# A Nanobody Against a Helical Surface of OCH1

An arginine projects from a helix of the mannosyltransferase OCH1 from Enterobacterales, amid glutamates and hydrophobic side chains. This surface is the target of the nanobody examined here.

Target sequence: MNIPKVIHMVWIGDESRRPDTLINSWRDKNPEWKIKVWGNRELAETRWINHAHINSMKPRSLAGVADMMRYEILLREGGFAVDADTCCIRPLADWLFDSQVCVAWENEIIRPGVLANGYLAAEPEAALISEVILTIKNKPSVVDNLPWITTGPKTLTDTVNRLNYANITRWPSHYFIPHHFTGTKYLGNGNIFAYQLWGSTRDINDQLADIAL

Starting nanobody: QVQLVESGGGLVQAGGSLRLSCAASGFTSRFQVMAWFRRAPGKEREFVAAIDWDDGSTYYTDSVKGRFTISRDHAKNTVSLQMNSLRPEDTAVYYCARTVMYISIESEESYRYWGQGTRVTVSA

A model of the two together, with the target as the first chain:
């Protein structure tokens, strides 16, 4: 396995509302993994490849900024990038990470064919990740449409499909997203490692820090 | 398998010149910054020069400006360091380093991949 055992999360904006209980669920279940949380300081101090697009996205969507940060973090560091509004309920198994890039389907029932960039793992300098970053860099704008299109799941999905990328594992969505924000459940065969709270989509980011597990 | 291999080190008299080369192989990303660092006997490793592969921007520590020139070759995926007007204080092991992005281009912590080094000795 060439994917490093490091979990990356991005939490930018109001860091006093960072969901530490949720973040610690990943640490507690995965003691052999390093946890790195990228905040406002790291956003400001890093020389990002997509700095121009990050700057234009900041007033529109911090989720879109986090998308771009996530790809570049994975390009440099490798590892497993997860959204900070997720709760880990089972230790990550080594067999999950058997390709250069590993990613969850968003939901095979309600959104077939769409990959979720909120659960994305890669080797350092994985070619797919490099191509996603380049695709974003070459866009004239990332603020002319919704972030899930310009920086998020659609950009990731379209890049994978355009390349016909071979060295990729696509996880069943129920591994990490058993509950979709539309209300749709997909529990599959019972392999569930985490679930997502959909903080930005449900407009509950301010409440995440108060959650007790 | 990824690899950085330095070459071109040796013994030279003060005032002379050397050209170091670093060949990068096995890397799949085109986003790269390549740098030279050096470690003098009894000292910490220090930044010498870097080049951003995309736009060709170059960076130098003050003590080598005007004497050293960093350059790239896209076809061979190599970076070179032309060292002119060498001084005894340039004596060090020179290391090639690579990263795909950086926080500080002069910081060792920015660079993920390192060569094994090539020795440069400048005699008085």
């Amino acid at each position: 396995m060439n994917i490093p055992k490091v979990i990356h999360m991005v939490w930018i904006g109001d860091e006093s509302r960072r969901p530490d209980t949720l973040i610690n669920s990943w640490r507690d279940k995965n003691p052999e993994w390093k946890i790195k949380v990228w905040g406002n300081r790291e956003l400001a101090e890093t020389r990002w490849i997509n700095h121009a697009h990050i700057n234009s996205m900041k007033p529109r969507s911090l989720a879109g900024v986090a998308d771009m940060m996530r790809y570049e973090i994975l390009l440099r560091e490798g590892g497993f990038a997860v959204d900070a509004d997720t709760c880990c309920i089972r230790p990550l198994a080594d067999w999950l990470f058997d390709s250069q890039v590993c990613v969850a389907w968003e939901n095979e029932i309600i959104r077939p064919g769409v990959l979720a960039n909120g659960y994305l793992a890669a080797e350092p300098e994985a070619a797919l990740i490099s191509e996603v970053i380049l695709t974003i860099k070459n866009k004239p704008s990332v603020v002319d449409n919704l972030p899930w299109i310009t920086t998020g799941p659609k950009t990731l999905t379209d890049t994978v499909n355009r390349l016909n990328y071979a060295n990729i594992t696509r996880w069943p969505s129920h591994y990490f997203i058993p509950h979709h924000f539309t209300g749709t459940k997909y529990l599959g065969n019972g392999n569930i490692f985490a679930y997502q709270l959909w903080g930005s989509t449900r407009d509950i980011n301010d409440q995440l820090a108060d959650i007790a597990l | 398998q990824v690899q950085l291999v330095e070459s071109g080190g040796g013994l030279v008299q003060a005032g002379g010149s050397l050209r170091l080369s670093c060949a990068a192989s096995g890397f799949t990303s085109r986003f790269q910054v390549m740098a030279w660092f050096r470690r003098a006997p009894g000292k910490e490793r220090e930044f010498v020069a870097a080049i951003d592969w995309d736009d060709g921007s170059t960076y130098y520590t003050d003590s080598v400006k005007g004497r050293f020139t960093i350059s790239r070759d896209h076809a061979k995926n190599t970076v070179s360091l032309q060292m002119n007007s060498l001084r005894p204080e340039d004596t060090a092991v020179y290391y090639c380093a690579r990263t795909v992005m950086y926080i500080s281009i002069e910081s060792e912590e920015s660079y993920r991949y390192w060569g094994q080094g090539t020795r440069v000795t400048v005699s008085a």

All structures and effects described are model-based predictions, and none has been tested experimentally. Each mutant is made from, and compared with, the best design so far, called the template. Substitutions are always in the binder.

## CDR3 beside the target's arginines

The first mutant carries S110E, and the predicted outcome for binding is essentially no change. Ser110 only grazes the target's Arg76, whereas glutamate forms a salt bridge with it. However, the backbone of binder Glu109 loses its hydrogen bond to the same arginine, which may cancel the gain. The starting design remains the template.

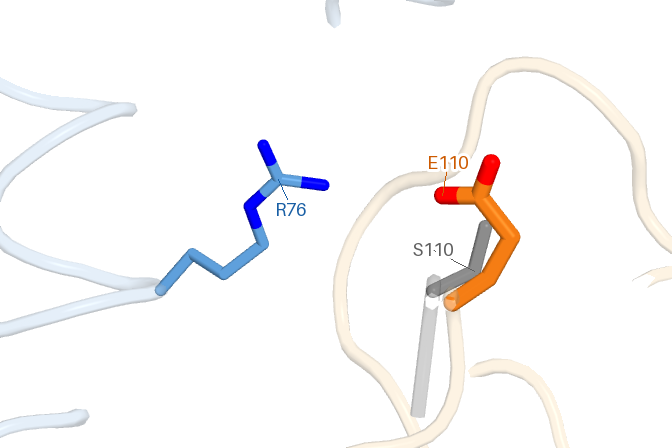
S110E is shown with the old side chain in gray, the new one in orange and target Arg76 in blue. Dashes in these pictures mark polar contacts in a single prediction; the description keeps to bonds found in a majority of the models.

Against the template, D54Q+M101L likely wins on predicted binding. In CDR2, Gln54 gives up the aspartate's salt bridge to target Lys137. Leu101, like methionine, lies against target Thr46, Trp48, Glu72 and Arg76, and its backbone now hydrogen-bonds to Arg76. Binder Arg112 also gains a hydrogen bond to that arginine's backbone. The less flexible leucine may seat CDR3 better, but neither substitution is tested alone. Both are carried forward.

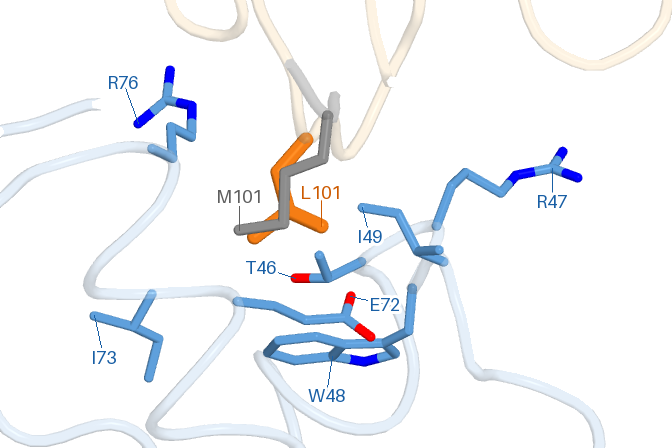
M101L is shown among target residues including Thr46, Trp48, Glu72 and Arg76.

Y102E is flagged for a possible large loss of predicted affinity. Tyr102 pairs backbone to backbone with target Arg47 and also rests against it. Glutamate might seem a natural partner for arginine, yet the mutant cannot be placed reliably on the target. A broad ring probably serves better here than a complementary charge, and tyrosine stays.

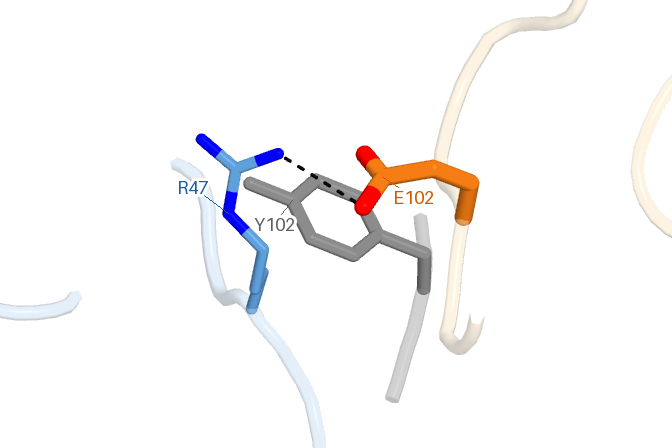
Y102E is shown beside target Arg47.

The I103L substitution is predicted to compromise affinity. Ile103 contacts target Glu45, while leucine reaches both Glu45 and Thr46, and binder Arg112 gains contact with target Pro124. These contacts do not explain the decline. The template keeps isoleucine.

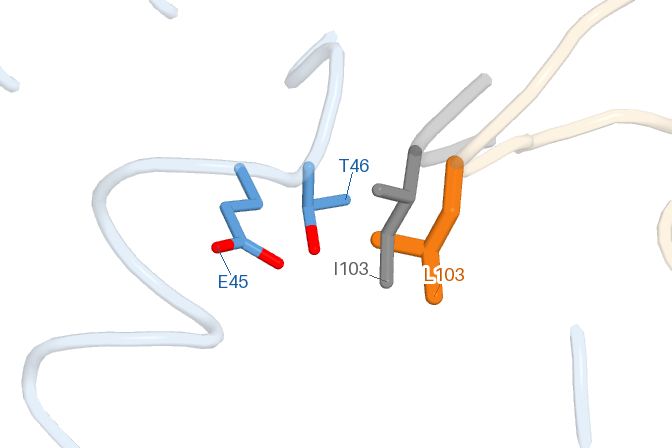
I103L is shown with target Glu45 and Thr46.

## The hydrophobic patch and its rim

The next mutant combines F31W+V100Q, and the computed outcome is a steep decline in binding. In the template, Phe31 of CDR1 sits against target Ile49, Ile133 and Leu134, while Val100 of CDR3 meets target Leu75 and Arg76. The mutant has no dependable binding geometry. Tryptophan may be too bulky, or glutamine too long and polar, and the two effects cannot be separated. Neither is kept.

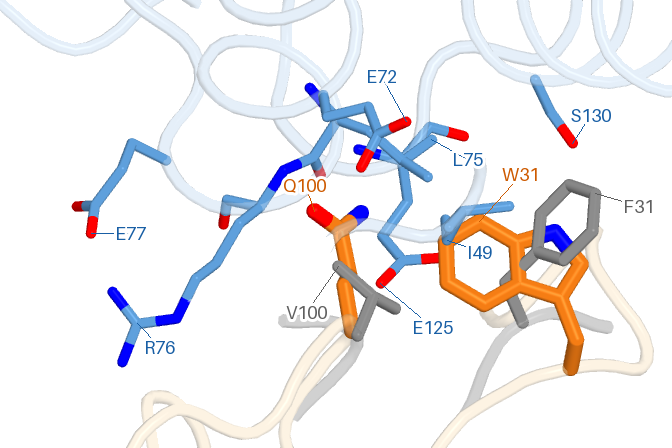
F31W+V100Q is laid onto the template's pose near target Ile49, Leu75, Arg76 and Ser130.

Compared with the template, F27M+F31H likely loses heavily on predicted binding. Phe27 ordinarily leans on target Glu125, and Phe31 on the hydrophobic patch. With both replaced, the nanobody's position becomes uncertain. A polar imidazole is plausibly a poor match for aliphatic side chains, although losing the ring at position 27 may also contribute. Both phenylalanines stay.

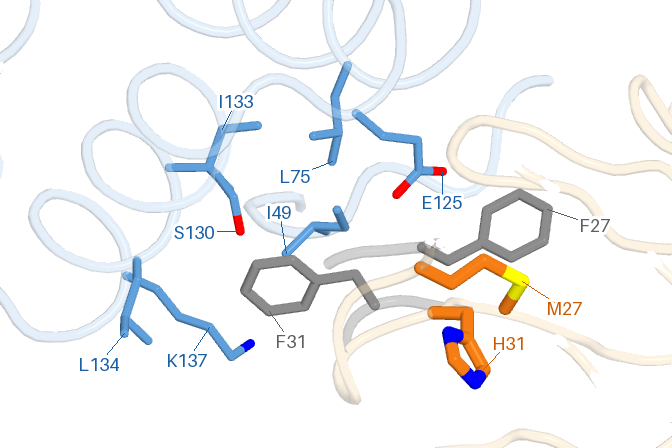
F27M+F31H is overlaid on the template's pose beside target Ile49, Glu125, Ile133 and Leu134.

For F31G, the prediction points to a possible severe loss of affinity. Glycine removes the side chain that meets target Ile49, Ile133 and Leu134, and no convincing complex emerges. This mutant isolates position 31 and suggests that the patch needs covering, though glycine may also loosen the loop. The template is unchanged.

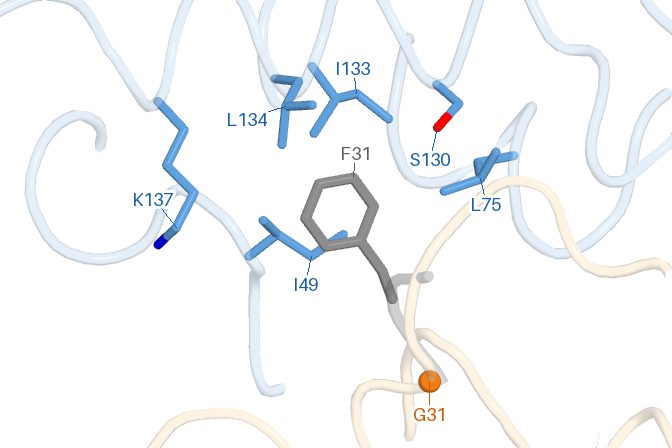
F31G is shown at the target patch that includes Ile49, Ile133 and Leu134.

V100R is expected to compromise affinity sharply. Valine fits against target Leu75 and Arg76, whereas the arginine mutant finds no trustworthy placement. A long, positive side chain probably suffers both crowding and repulsion beside Arg76. Valine is retained.

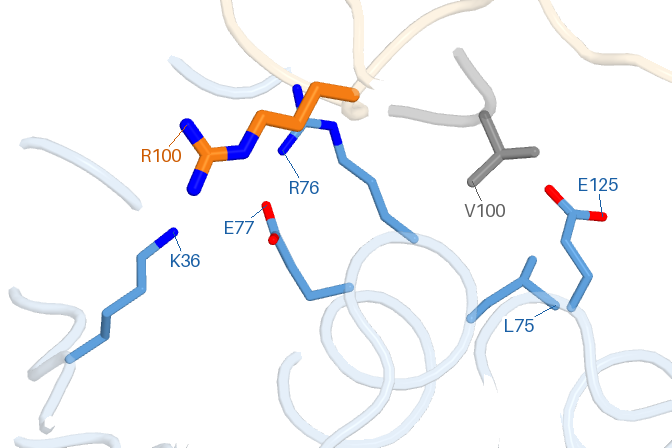
V100R is laid onto the template's pose near target Leu75, Arg76, Glu77 and Glu125.

S29H is introduced into CDR1, and the predicted outcome is a large improvement in binding. Ser29 only brushes target Leu75, Glu125 and Ser130. Histidine settles against Leu75 and Ser130 and hydrogen-bonds to Glu125, apparently filling space while supplying a polar partner. Elsewhere, binder Asp55 gains a salt bridge to target Arg47, and binder Tyr113 meets Glu125. This mutant becomes the template.

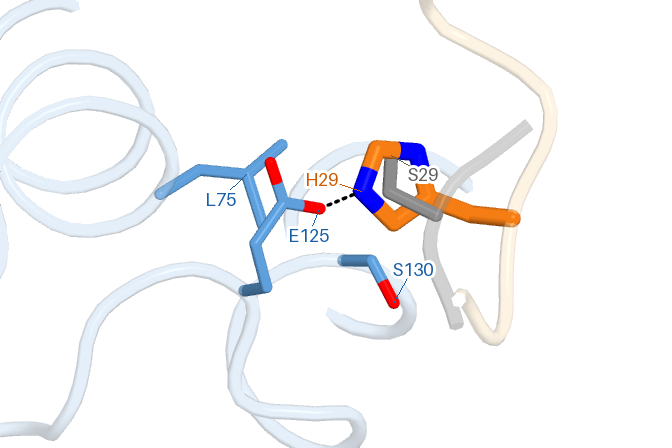
S29H is shown with target Leu75, Glu125 and Ser130.

## Contacts across CDR1 and CDR3

Against this template, T28A+L101Q likely loses by a wide margin in predicted binding. Thr28 touches target Ala127, and Leu101 nestles among target Thr46, Trp48, Glu72 and Arg76. The mutant's binding mode is unresolved. Placing a polar amide in the leucine's niche is a plausible cost, but the alanine may share responsibility. Both substitutions are set aside.

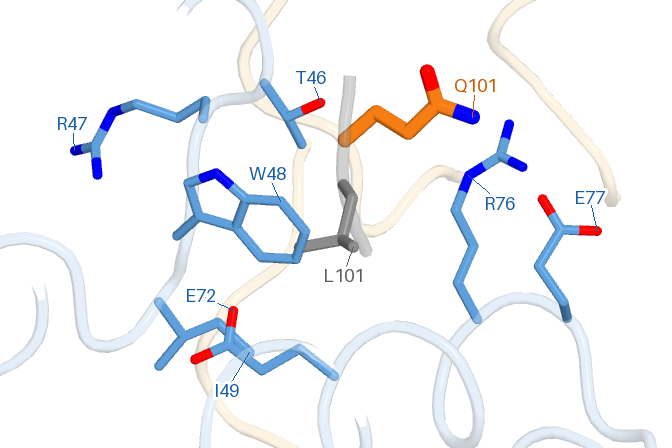
L101Q is overlaid on the template's pose among target Thr46, Trp48, Glu72 and Arg76.

Y113R is flagged for a possible loss of computed affinity. Tyr113 lies against target Glu125, but arginine makes no lasting target contact despite its opposite charge. Some contacts form elsewhere, while binder Thr28 leaves target Ala127 and binder Asp55 loses its salt bridge to target Arg47. The ring seems the better support, and it stays.

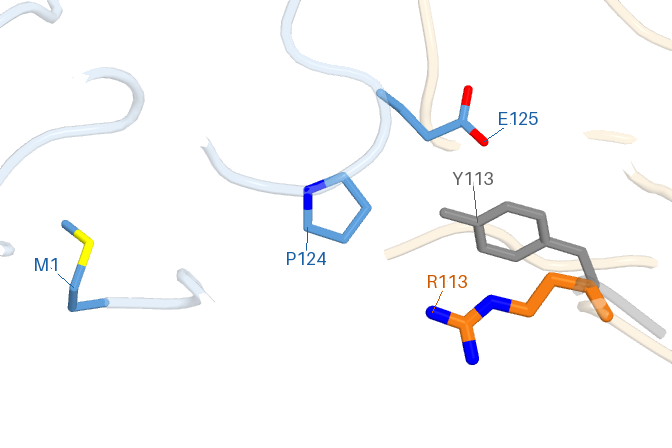
Y113R is shown near target Met1, Pro124 and Glu125.

The R112Y substitution greatly compromises modelled affinity. Arg112 contacts target Arg76 and hydrogen-bonds to its backbone. Tyrosine touches target Arg76 and Glu77 without that bond, and the hydrogen bonds to Arg76 from binder Thr99 and the Ser110 backbone also disappear. Arg112 may therefore organize a local polar network, and it is retained.

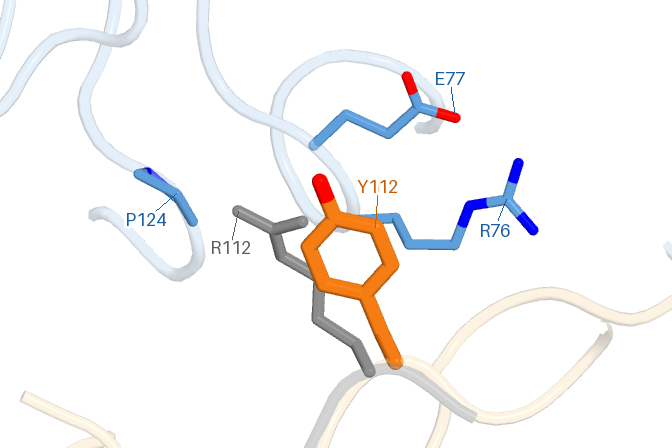
R112Y is shown with target Arg76, Glu77 and Pro124.

The binder next receives F31L+Y102F, and the predicted outcome is a large decline in binding. Leu31 keeps the phenylalanine's contacts with target Ile49, Ser130, Ile133 and Leu134, and adds Leu75. Phe102 preserves both the backbone pairing and the packing with target Arg47. Binder Gln54 loses a hydrogen bond to target Lys137, but other contacts appear, so the size of the decline is not readily explained. Neither substitution is adopted.

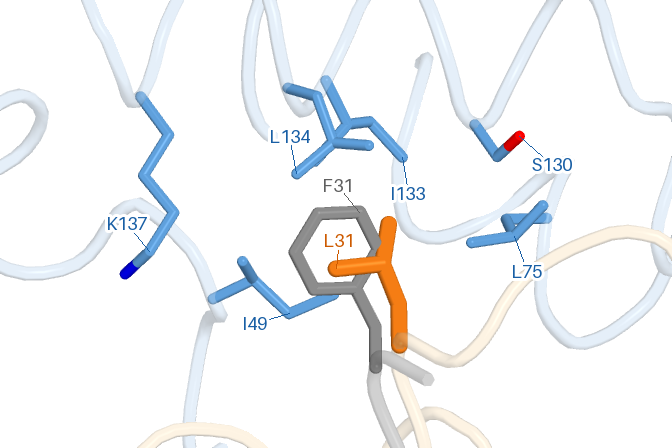
F31L is shown against target Ile49, Leu75, Ser130, Ile133 and Leu134.

## Polar partners of target Arg76 and Glu125

Tried on the current template, S110E likely wins on predicted binding. The Ser110 backbone already hydrogen-bonds to target Arg76, and glutamate keeps this bond while adding a salt bridge. Binder Ile103 also gains contact with target Thr46. In the starting design, the same bridge came with the loss of a neighboring hydrogen bond, which may explain why it only tied there. Glu110 is carried forward.

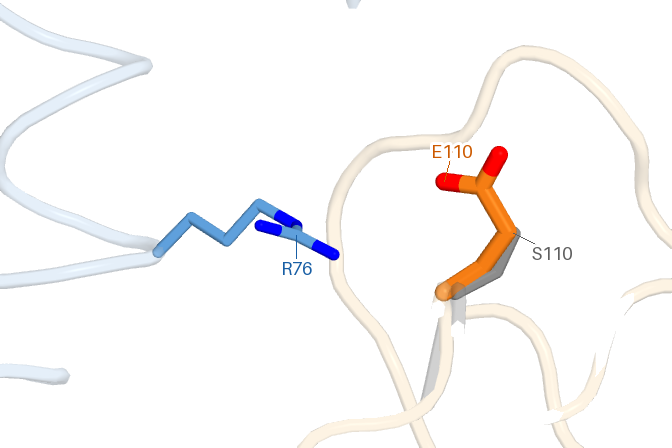
S110E is shown beside target Arg76.

With H29Y, the prediction signals a possible large loss of affinity. Histidine's contacts with target Leu75, Ser130 and Glu125 vanish, and tyrosine establishes no stable replacement. Binder Phe27, Thr28 and Gln54 lose packing contacts as well. Since serine scarcely reaches the surface and tyrosine appears too large, the site seems to prefer an intermediate size. His29 stays.

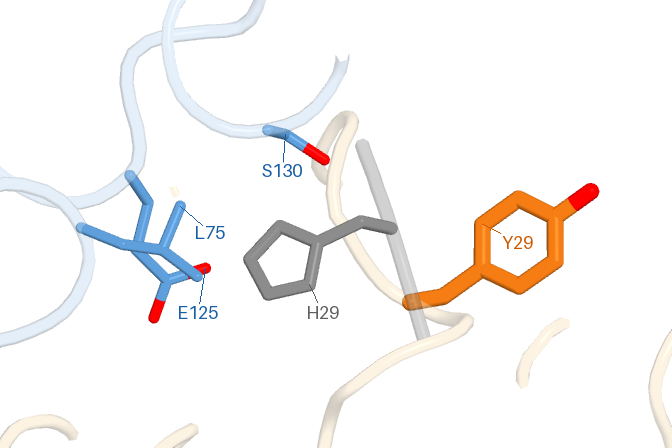
H29Y is shown with target Leu75, Glu125 and Ser130.

R98H+T99D is predicted to compromise affinity severely. Arg98 forms a salt bridge with target Glu125, while Thr99 only skims target Arg76. No reliable complex is obtained for the mutant. The shorter, mostly neutral histidine probably cannot maintain the bridge, but the added negative charge at position 99 may also interfere. The template is kept.

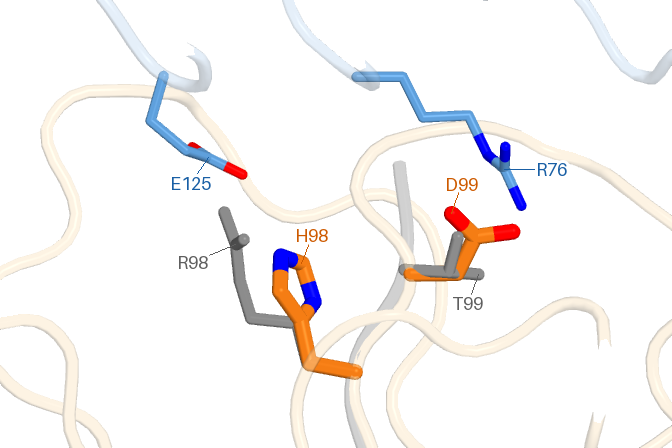
R98H+T99D is laid onto the template's pose beside target Arg76 and Glu125.

## The interface as a whole

The best design of the series carries S29H+D54Q+M101L+S110E. It is predicted to bind far better than the starting nanobody, and its interface is modelled with confidence.

Final nanobody: QVQLVESGGGLVQAGGSLRLSCAASGFTHRFQVMAWFRRAPGKEREFVAAIDWQDGSTYYTDSVKGRFTISRDHAKNTVSLQMNSLRPEDTAVYYCARTVLYISIESEEEYRYWGQGTRVTVSA

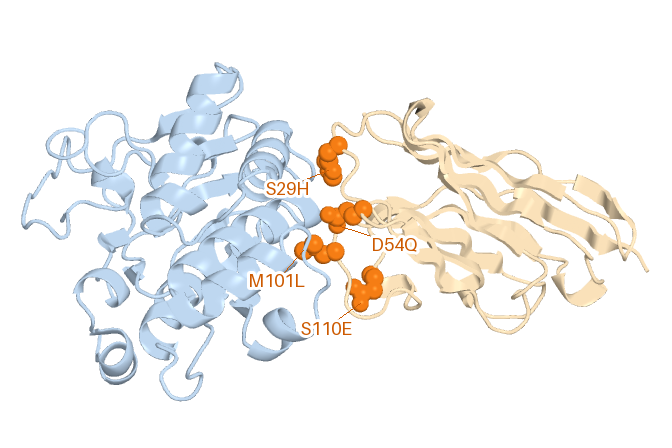
The final complex is shown with the target in pale blue, the binder in pale orange and the side chains that differ from the start as orange spheres.

The predictions favor a binder that combines closely fitted packing with specific polar contacts. In CDR1, they favor phenylalanine at position 31, over target Ile49, Ile133 and Leu134, and a medium-sized hydrogen-bonding ring, histidine, at 29. In CDR3, they favor aliphatic side chains at Val100, Leu101 and Ile103, with aromatic Tyr102 against target Arg47.

Around these positions, the favored design engages the target's charged residues. Target Arg76 takes a salt bridge from binder Glu110 and, on its backbone, a hydrogen bond from binder Arg112. Target Glu125 is met by binder Arg98, His29 and Tyr113, and target Arg47 by binder Asp52 and Asp55.

The predictions argue against removing the side chain at 31, placing tyrosine at 29 or 112, using leucine at 103, or introducing glutamate at 102 or arginine at 100 or 113. Other replacements for Phe31, glutamine at 100 or 101, and histidine at 98 also look unfavorable, though that evidence comes only from double mutants. An added charge is favored where it complements the target and leaves the existing packing and hydrogen bonds intact.